Side-chain preferences of a minibinder against an acetyl/propionyl-CoA carboxylase alpha subunit

The target is a sequence from the alpha subunit of a Bacteroidota acetyl/propionyl-CoA carboxylase. Its site is a largely hydrophobic surface formed by beta strands, adjoining loops and a short helix. All structures and binding outcomes described here are computed predictions, not experimental measurements.

Target sequence: MSDFNSIIEIKGMDPIQQDKLNQEHIHIVEDLGDKKRVMMDGVMYDVLVKEFNYETKSAIINVDGFDFTLELKEPLDILINDLGFLKASKHSVKEVKSPMPGLVVKVFVSEGQQVIAGDKLLTLEAMKMENILKSPGDGTIKSIKVKGSDTVDKNQVLIEFE

Starting binder, a helical design of 92 residues: SEEEREELKKIMKKAWKILKGMLLQLIKIAKELKEEEDKDKELIKRISTAVRLILFVFAQDFKKVDDDTKEIEEFVEKVNEVLDEIEESLNN

A model of the two together, with the target as the first chain:
Amino acid sequence: MSDFNSIIEIKGMDPIQQDKLNQEHIHIVEDLGDKKRVMMDGVMYDVLVKEFNYETKSAIINVDGFDFTLELKEPLDILINDLGFLKASKHSVKEVKSPMPGLVVKVFVSEGQQVIAGDKLLTLEAMKMENILKSPGDGTIKSIKVKGSDTVDKNQVLIEFE
Amino acid sequence: SEEEREELKKIMKKAWKILKGMLLQLIKIAKELKEEEDKDKELIKRISTAVRLILFVFAQDFKKVDDDTKEIEEFVEKVNEVLDEIEESLNN
Repeated sequence: MSDFNSIIEIKGMDPIQQDKLNQEHIHIVEDLGDKKRVMMDGVMYDVLVKEFNYETKSAIINVDGFDFTLELKEPLDILINDLGFLKASKHSVKEVKSPMPGLVVKVFVSEGQQVIAGDKLLTLEAMKMENILKSPGDGTIKSIKVKGSDTVDKNQVLIEFE
Repeated sequence: SEEEREELKKIMKKAWKILKGMLLQLIKIAKELKEEEDKDKELIKRISTAVRLILFVFAQDFKKVDDDTKEIEEFVEKVNEVLDEIEESLNN
């Protein structure tokens, strides 16, 4: 259940100030609740809210046949990928930082290696637990700033991508 | 019913805050794409069009529930001004 979908399905209620909203530039031609047919600058568009989730602060809204997958969180690169408009971004992940202080146990990658999201990069020992750090995105390893047995601090840069 | 309208107002205000953030993130993406050396003008225009349409549709639904539309109209105006600037820069 989506509260926003309930709002969108409010059909037949009298529009408040509808005359102000029926401008030459843009207006609703047909309102089917979760789907609206809109005329903007002489072009007809369909806008469909496929999903709106308040808990995850996410939505999928189809505009003119394209799904815009939206999530209110950082980073913006995730939103671009979900929209399907960018394949390989020149602004992909630039660096991996340590999430906590700890000891580097093993490094699984080498400089120049290509990785994809989820590939293991290194193992960090903290609080007597091994933590596997994985690549947040696709890319090529530019430099590795640490080696086995190094101690690291929270937010210390460990790996850089090209 | 009046009870249903008051509940819808609360829901719409929550949705509005979330949607504003989402649309601002899309605008940020469009601005960042505009600054890239190999900018994709088609993608930037598609994002701009989507923001205008999504915002308009939501503003219409919000106004069905709450007649205090000042903030929404101001946000719509500001967004359209920013999008006009982005699109104008693509034509140069």

Mutations always refer to the binder. Each mutant is built on and compared with the baseline, the best design up to that point.

Ile18Val appears beneficial to predicted binding. The shorter side chain, in helix 1, keeps isoleucine's contacts with target Phe52, Tyr54 and Lys57. Nearby, binder Ile11 gains target Tyr54 as binder Ala15 loses it, and binder Leu19 gains target Phe52. Removing a methyl group may let the helix settle against these rings. This mutant becomes the baseline.

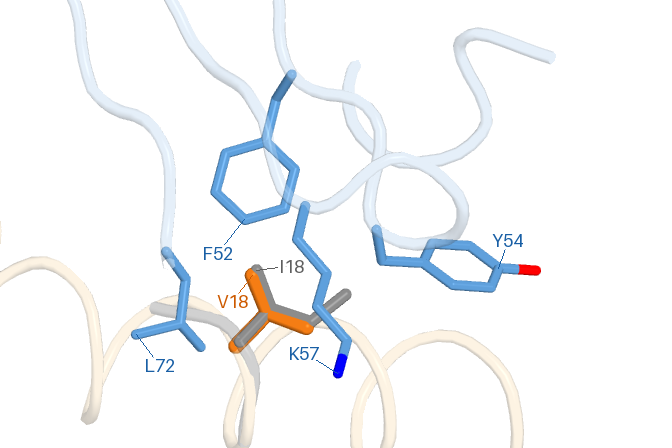
Ile18Val beside target Phe52, Tyr54, Lys57 and Leu72, with the old side chain gray, the new one orange and target residues blue. Dashes in these pictures mark polar contacts in a single prediction; a bond that most other predictions lack is treated as absent in the text.

Given Lys31Asn, the binder is expected to bind worse. The helix 1 lysine rests against target Leu83, whereas asparagine finds no stable partner and the pose shifts. Lysine's long hydrocarbon stem probably supplies contact that a short amide cannot.

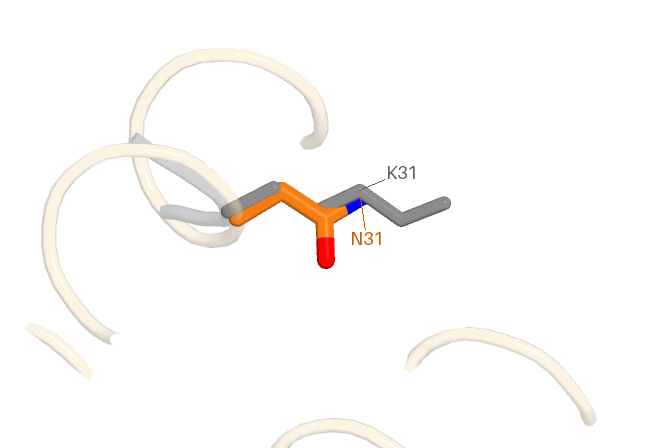
Lys31Asn, with no target residue near enough to draw.

Versus the baseline, the mutant combining Leu24Tyr, Glu35Phe, Val57Ile and Lys64Pro is predicted to be the weaker binder. Leu24 covers target Leu79, Ile80, Leu83 and Phe85, but tyrosine retains only Leu83. Proline removes a salt bridge to target Asp31 and may distort helix 2. Ile57 adds target Val38, position 35 stays out of contact, and the pose moves. No single mutation can be blamed.

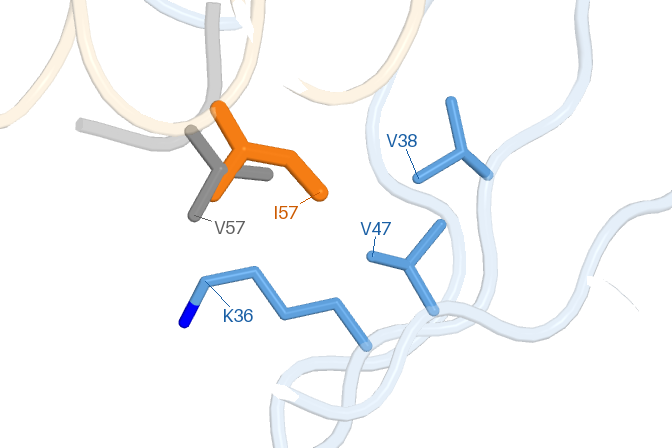
Val57Ile with target Lys36, Val38 and Val47.

Ala50Arg appears detrimental in the model. Alanine in helix 2 sits against target Val63 and Phe68, and arginine keeps only the latter. Binder Arg46 also loses target Phe66, and binder Ile54 loses target Val63. Despite a new salt bridge between binder Lys28 and target Asp82, a long charged residue seems ill suited to this close, nonpolar spot.

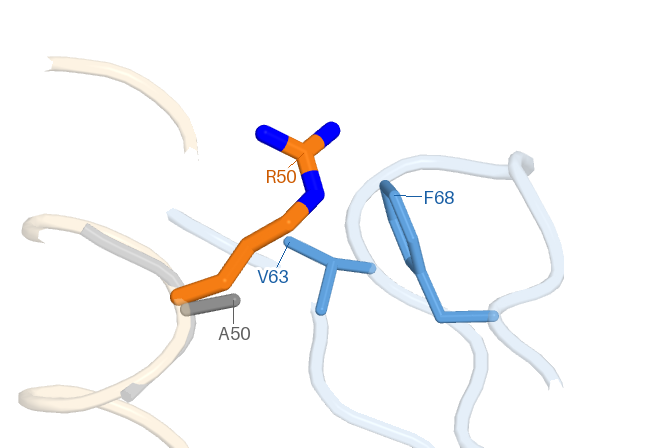
Ala50Arg with target Val63 and Phe68.

If the binder receives Leu26Trp, Lys34His, Glu35Arg and Glu85Tyr, it is predicted to bind worse. Only position 26 touches the target, meeting Phe68 and Leu70 both before and after. The pose shifts, perhaps to accommodate the bulky indole, although the other mutations may contribute.

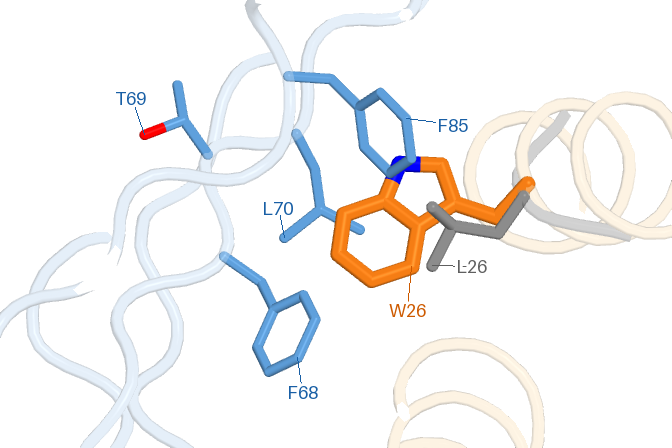
Leu26Trp with target Phe68, Thr69, Leu70 and Phe85.

Against the baseline, the Lys34Val, Glu35Ser, Val57Tyr and Val79Ile mutant is predicted to be a far weaker binder. Tyr57 keeps valine's contacts with target Lys36 and Val47, adds Val49, and hydrogen-bonds to the backbone of target Gly33 and Asp34. However, binder Gln60 loses target Ile28, and binder Lys64 loses its salt bridge to target Asp31. The ring may push this end of helix 2 away. Position 79 still touches target Phe85, while positions 34 and 35 remain free.

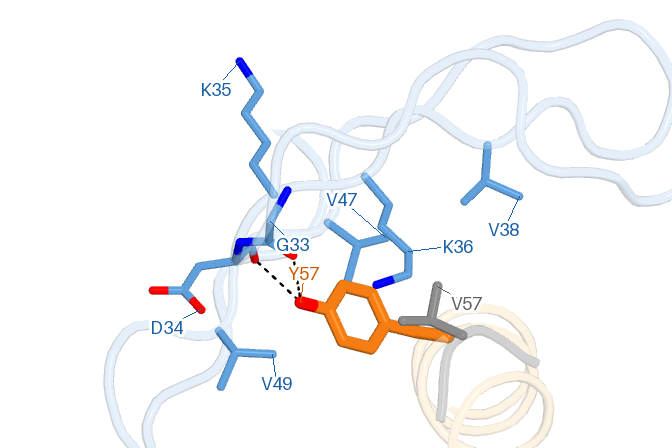
Val57Tyr with target Gly33, Asp34, Lys35, Lys36, Val38, Val47 and Val49.

Ile47Thr appears inconsequential for computed binding and is not retained. Both residues only graze target Phe68, so added polarity at this margin of helix 2 probably costs little.

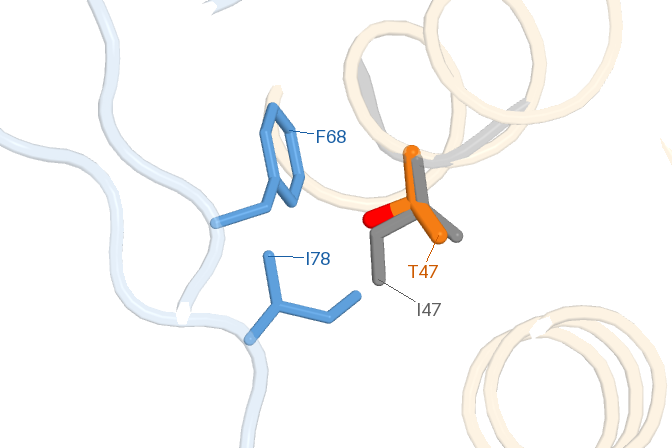
Ile47Thr with target Phe68 and Ile78.

With Ala15Tyr, Lys17Phe, Leu19Val and Lys28Phe, the binder is expected to bind worse. Tyr15 adds target Tyr54 to its contact with Phe52, but binder Ile11 loses that tyrosine. Positions 17 and 19 keep target Leu76 and Phe52, respectively. Phe28 trades a salt bridge to target Glu74 for contact with Asp82 and Leu83. The pose shifts, and either helix 1 crowding or the lost charge pair could be responsible.

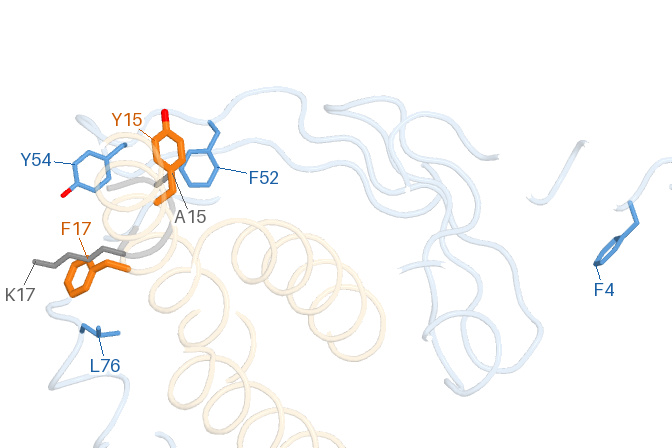
Ala15Tyr and Lys17Phe with target Phe4, Phe52, Tyr54 and Leu76.

Relative to the baseline, Met22Asn is predicted to give a far weaker binder. Methionine extends from helix 1 to target Lys57, Ser58, Ala59 and Leu70, whereas the mutant cannot be placed reliably on the target. A short polar amide probably leaves this hydrophobic space unfilled, suggesting that position 22 is an anchor.

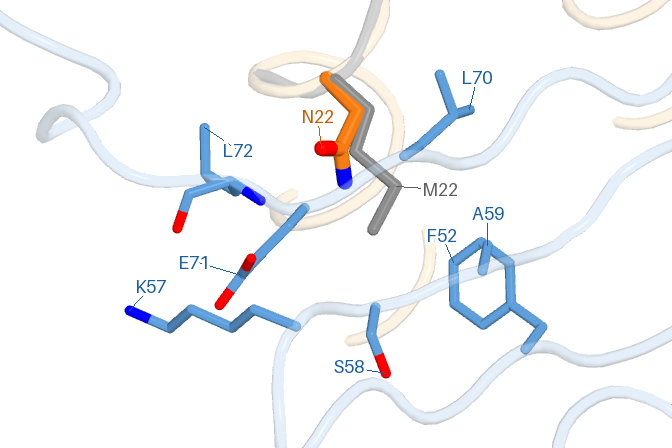
Met22Asn overlaid on the earlier pose, with target Phe52, Lys57, Ser58, Ala59, Leu70, Glu71 and Leu72.

Leu53Met appears neutral for predicted binding, and the baseline stands. Methionine preserves leucine's contacts with target Val38, Met40, Tyr45 and Val47 and adds Val63. Either side chain seems to cover this nonpolar patch beneath helix 2 adequately.

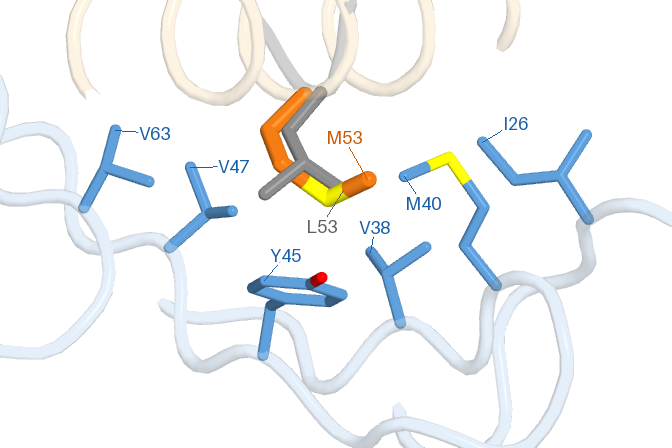
Leu53Met with target Ile26, Val38, Met40, Tyr45, Val47 and Val63.

Given Gln25Ser, Leu53Pro, Gln60Glu and Val82Ile, the binder is expected to bind far worse. Gln25 hydrogen-bonds to the backbone of target Glu71, Lys73 and Glu74; serine loses these bonds and only brushes target Leu72 and Leu79. Pro53 loses target Met40 and probably disrupts helix 2, while Glu60 loses target Ile28. Ile82 makes firmer contact with target Phe85, but the individual effects cannot be separated.

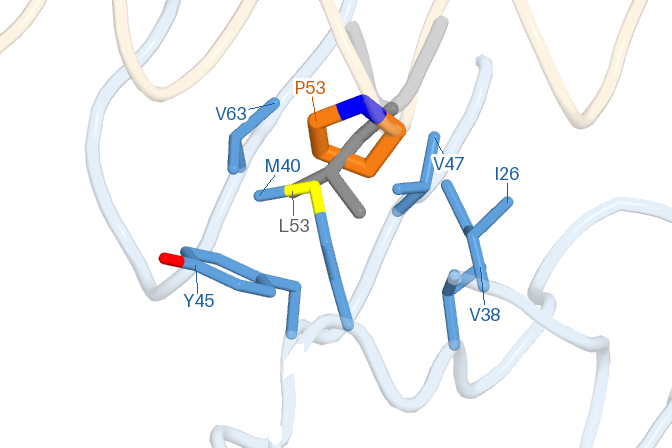
Leu53Pro with target Ile26, Val38, Met40, Tyr45, Val47 and Val63.

Compared with the baseline, the Gly21Gln mutant is the weaker binder by prediction. Glycine lies lightly against target Leu72, Leu76 and Leu79. Glutamine contacts only Leu72 and the pose shifts, suggesting that helix 1 has little room for a long side chain here.

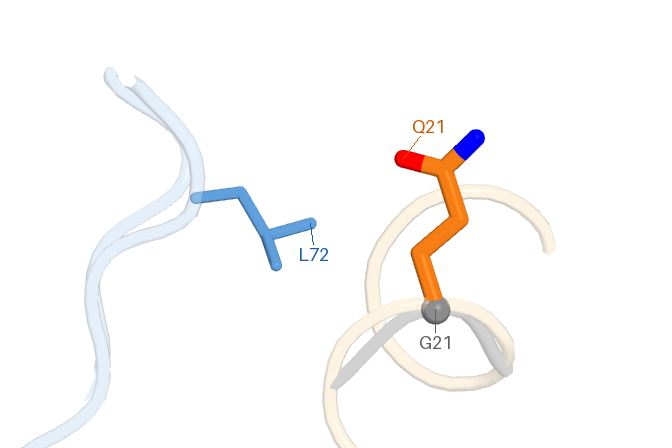
Gly21Gln with target Leu72.

Together, Lys17Glu, Leu53Met, Ile54Gly and Phe56Tyr appear severely detrimental to predicted binding. No reliable pose emerges. In the baseline, Lys17 touches target Leu76, Ile54 covers target Ile61 and Val63, and Phe56 meets target Ile26, His27, Ile28 and Val38. Leu53Met is tolerated alone. Plausible causes include glycine leaving a cavity and loosening helix 2, or tyrosine burying a hydroxyl.

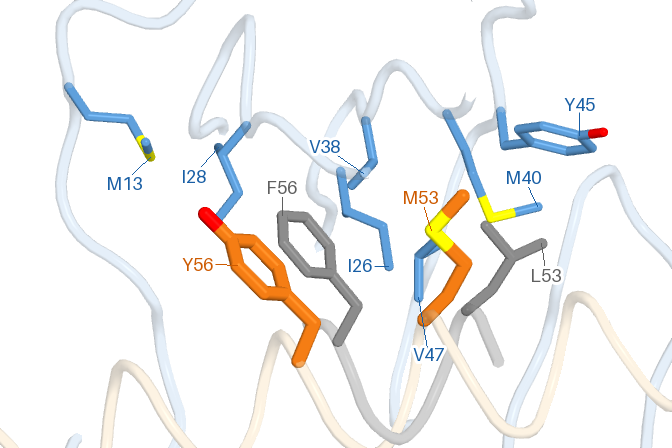
Leu53Met and Phe56Tyr with target Met13, Ile26, Ile28, Val38, Met40, Tyr45 and Val47.

If the binder is given Leu8Ala, Ala15Ser, Lys17Glu and Met22Phe, it is predicted to bind better. Phe22 keeps all of methionine's partners and adds target Phe52, Glu71 and Leu72. Ala8 gives up target Ile7, while positions 15 and 17 retain target Phe52 and Leu76, respectively. Fuller occupation of the space around position 22 is a plausible explanation, though that mutation is not tested alone. All four enter the baseline.

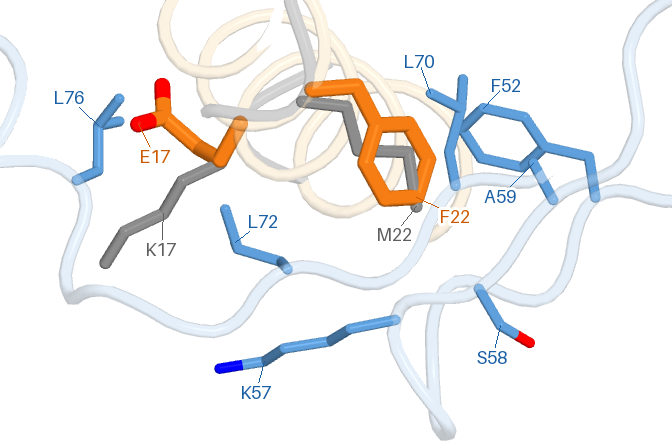
Met22Phe and Lys17Glu with target Phe52, Lys57, Ser58, Ala59, Leu70, Leu72 and Leu76.

Versus this baseline, the Leu19Ala, Gly21Lys, Phe56Leu and Glu74Lys mutant is predicted to be the weaker binder. Lys21 puts positive charge near target Lys57, the pose shifts, and binder Gln25 loses its hydrogen bonds to the backbone of target Glu71 and Lys73. Leu56 exchanges target Val38 for Leu21, Ala19 keeps target Phe52, and binder position 74 makes no steady contact. The result is consistent with crowding at position 21.

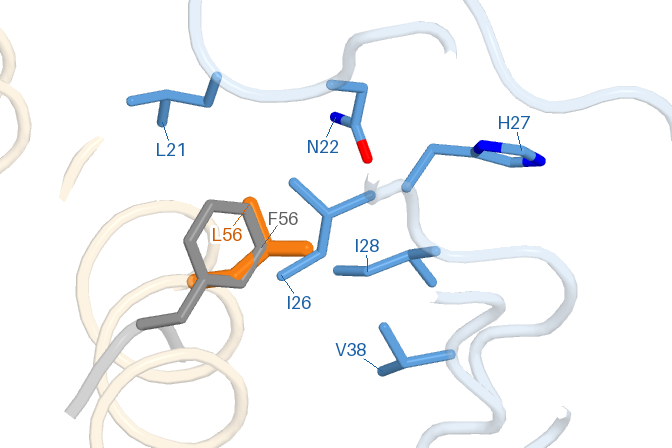
Phe56Leu with target Leu21, Asn22, Ile26, His27, Ile28 and Val38.

Leu19Gln, Ile47Val, Phe56Leu and Lys78Ser together appear inconsequential for predicted binding and are not adopted. Gln19 keeps target Phe52, Val47 loses a marginal contact with target Phe68, and Ser78 gains target Phe85. Leu56 repeats its exchange, and binder Gln60 again hydrogen-bonds to target Asn22, while binder Phe58 loses target Val49 and Phe52. Gains and losses may cancel. Tolerance of Leu56 here further implicates Lys21 in the preceding mutant.

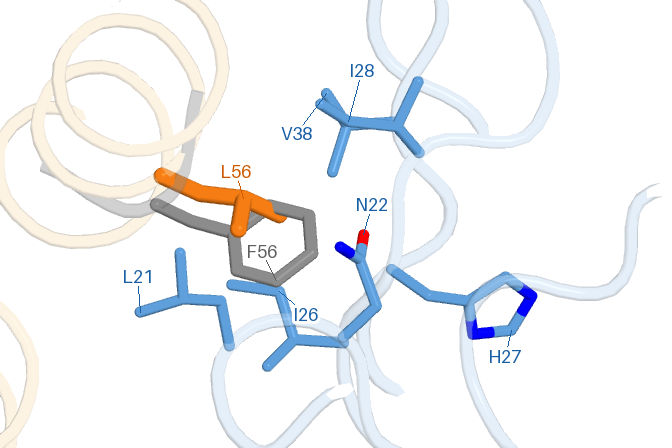
Phe56Leu among target Leu21, Asn22, Ile26, His27, Ile28 and Val38.

The best design overall carries Leu8Ala, Ala15Ser, Lys17Glu, Ile18Val and Met22Phe. It is predicted to bind better than the starting design, with a confidently modelled interface.

Final binder: SEEEREEAKKIMKKSWEVLKGFLLQLIKIAKELKEEEDKDKELIKRISTAVRLILFVFAQDFKKVDDDTKEIEEFVEKVNEVLDEIEESLNN

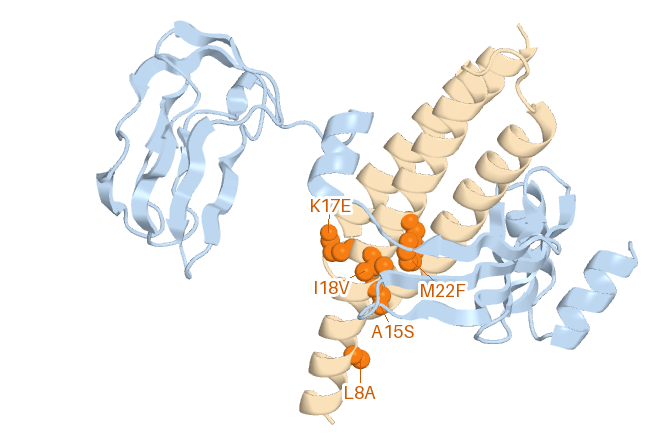
The final complex, with the target pale blue, the binder pale orange and side chains that differ from the start as orange spheres.

On binder helix 1, the predictions favor a large hydrophobic residue at position 22, a compact valine at 18 and glycine at 21. They also support keeping Leu24 against the target helix, Gln25 for backbone hydrogen bonds, and Leu26, Lys28 and Lys31, although of these only Lys31 is tested alone. On binder helix 2, they favor alanine at 50, leucine or methionine at 53, and nonpolar residues at 54, 56 and 57 across the target strands, with position 47 more permissive. They disfavor a short polar residue at 22 and long side chains at 21 or 50. Less certainly, they argue against larger rings at 24, 26 or 57, and proline or glycine within helix 2. Additional contacts alone do not ensure better predicted binding, particularly when they come at the expense of neighboring ones.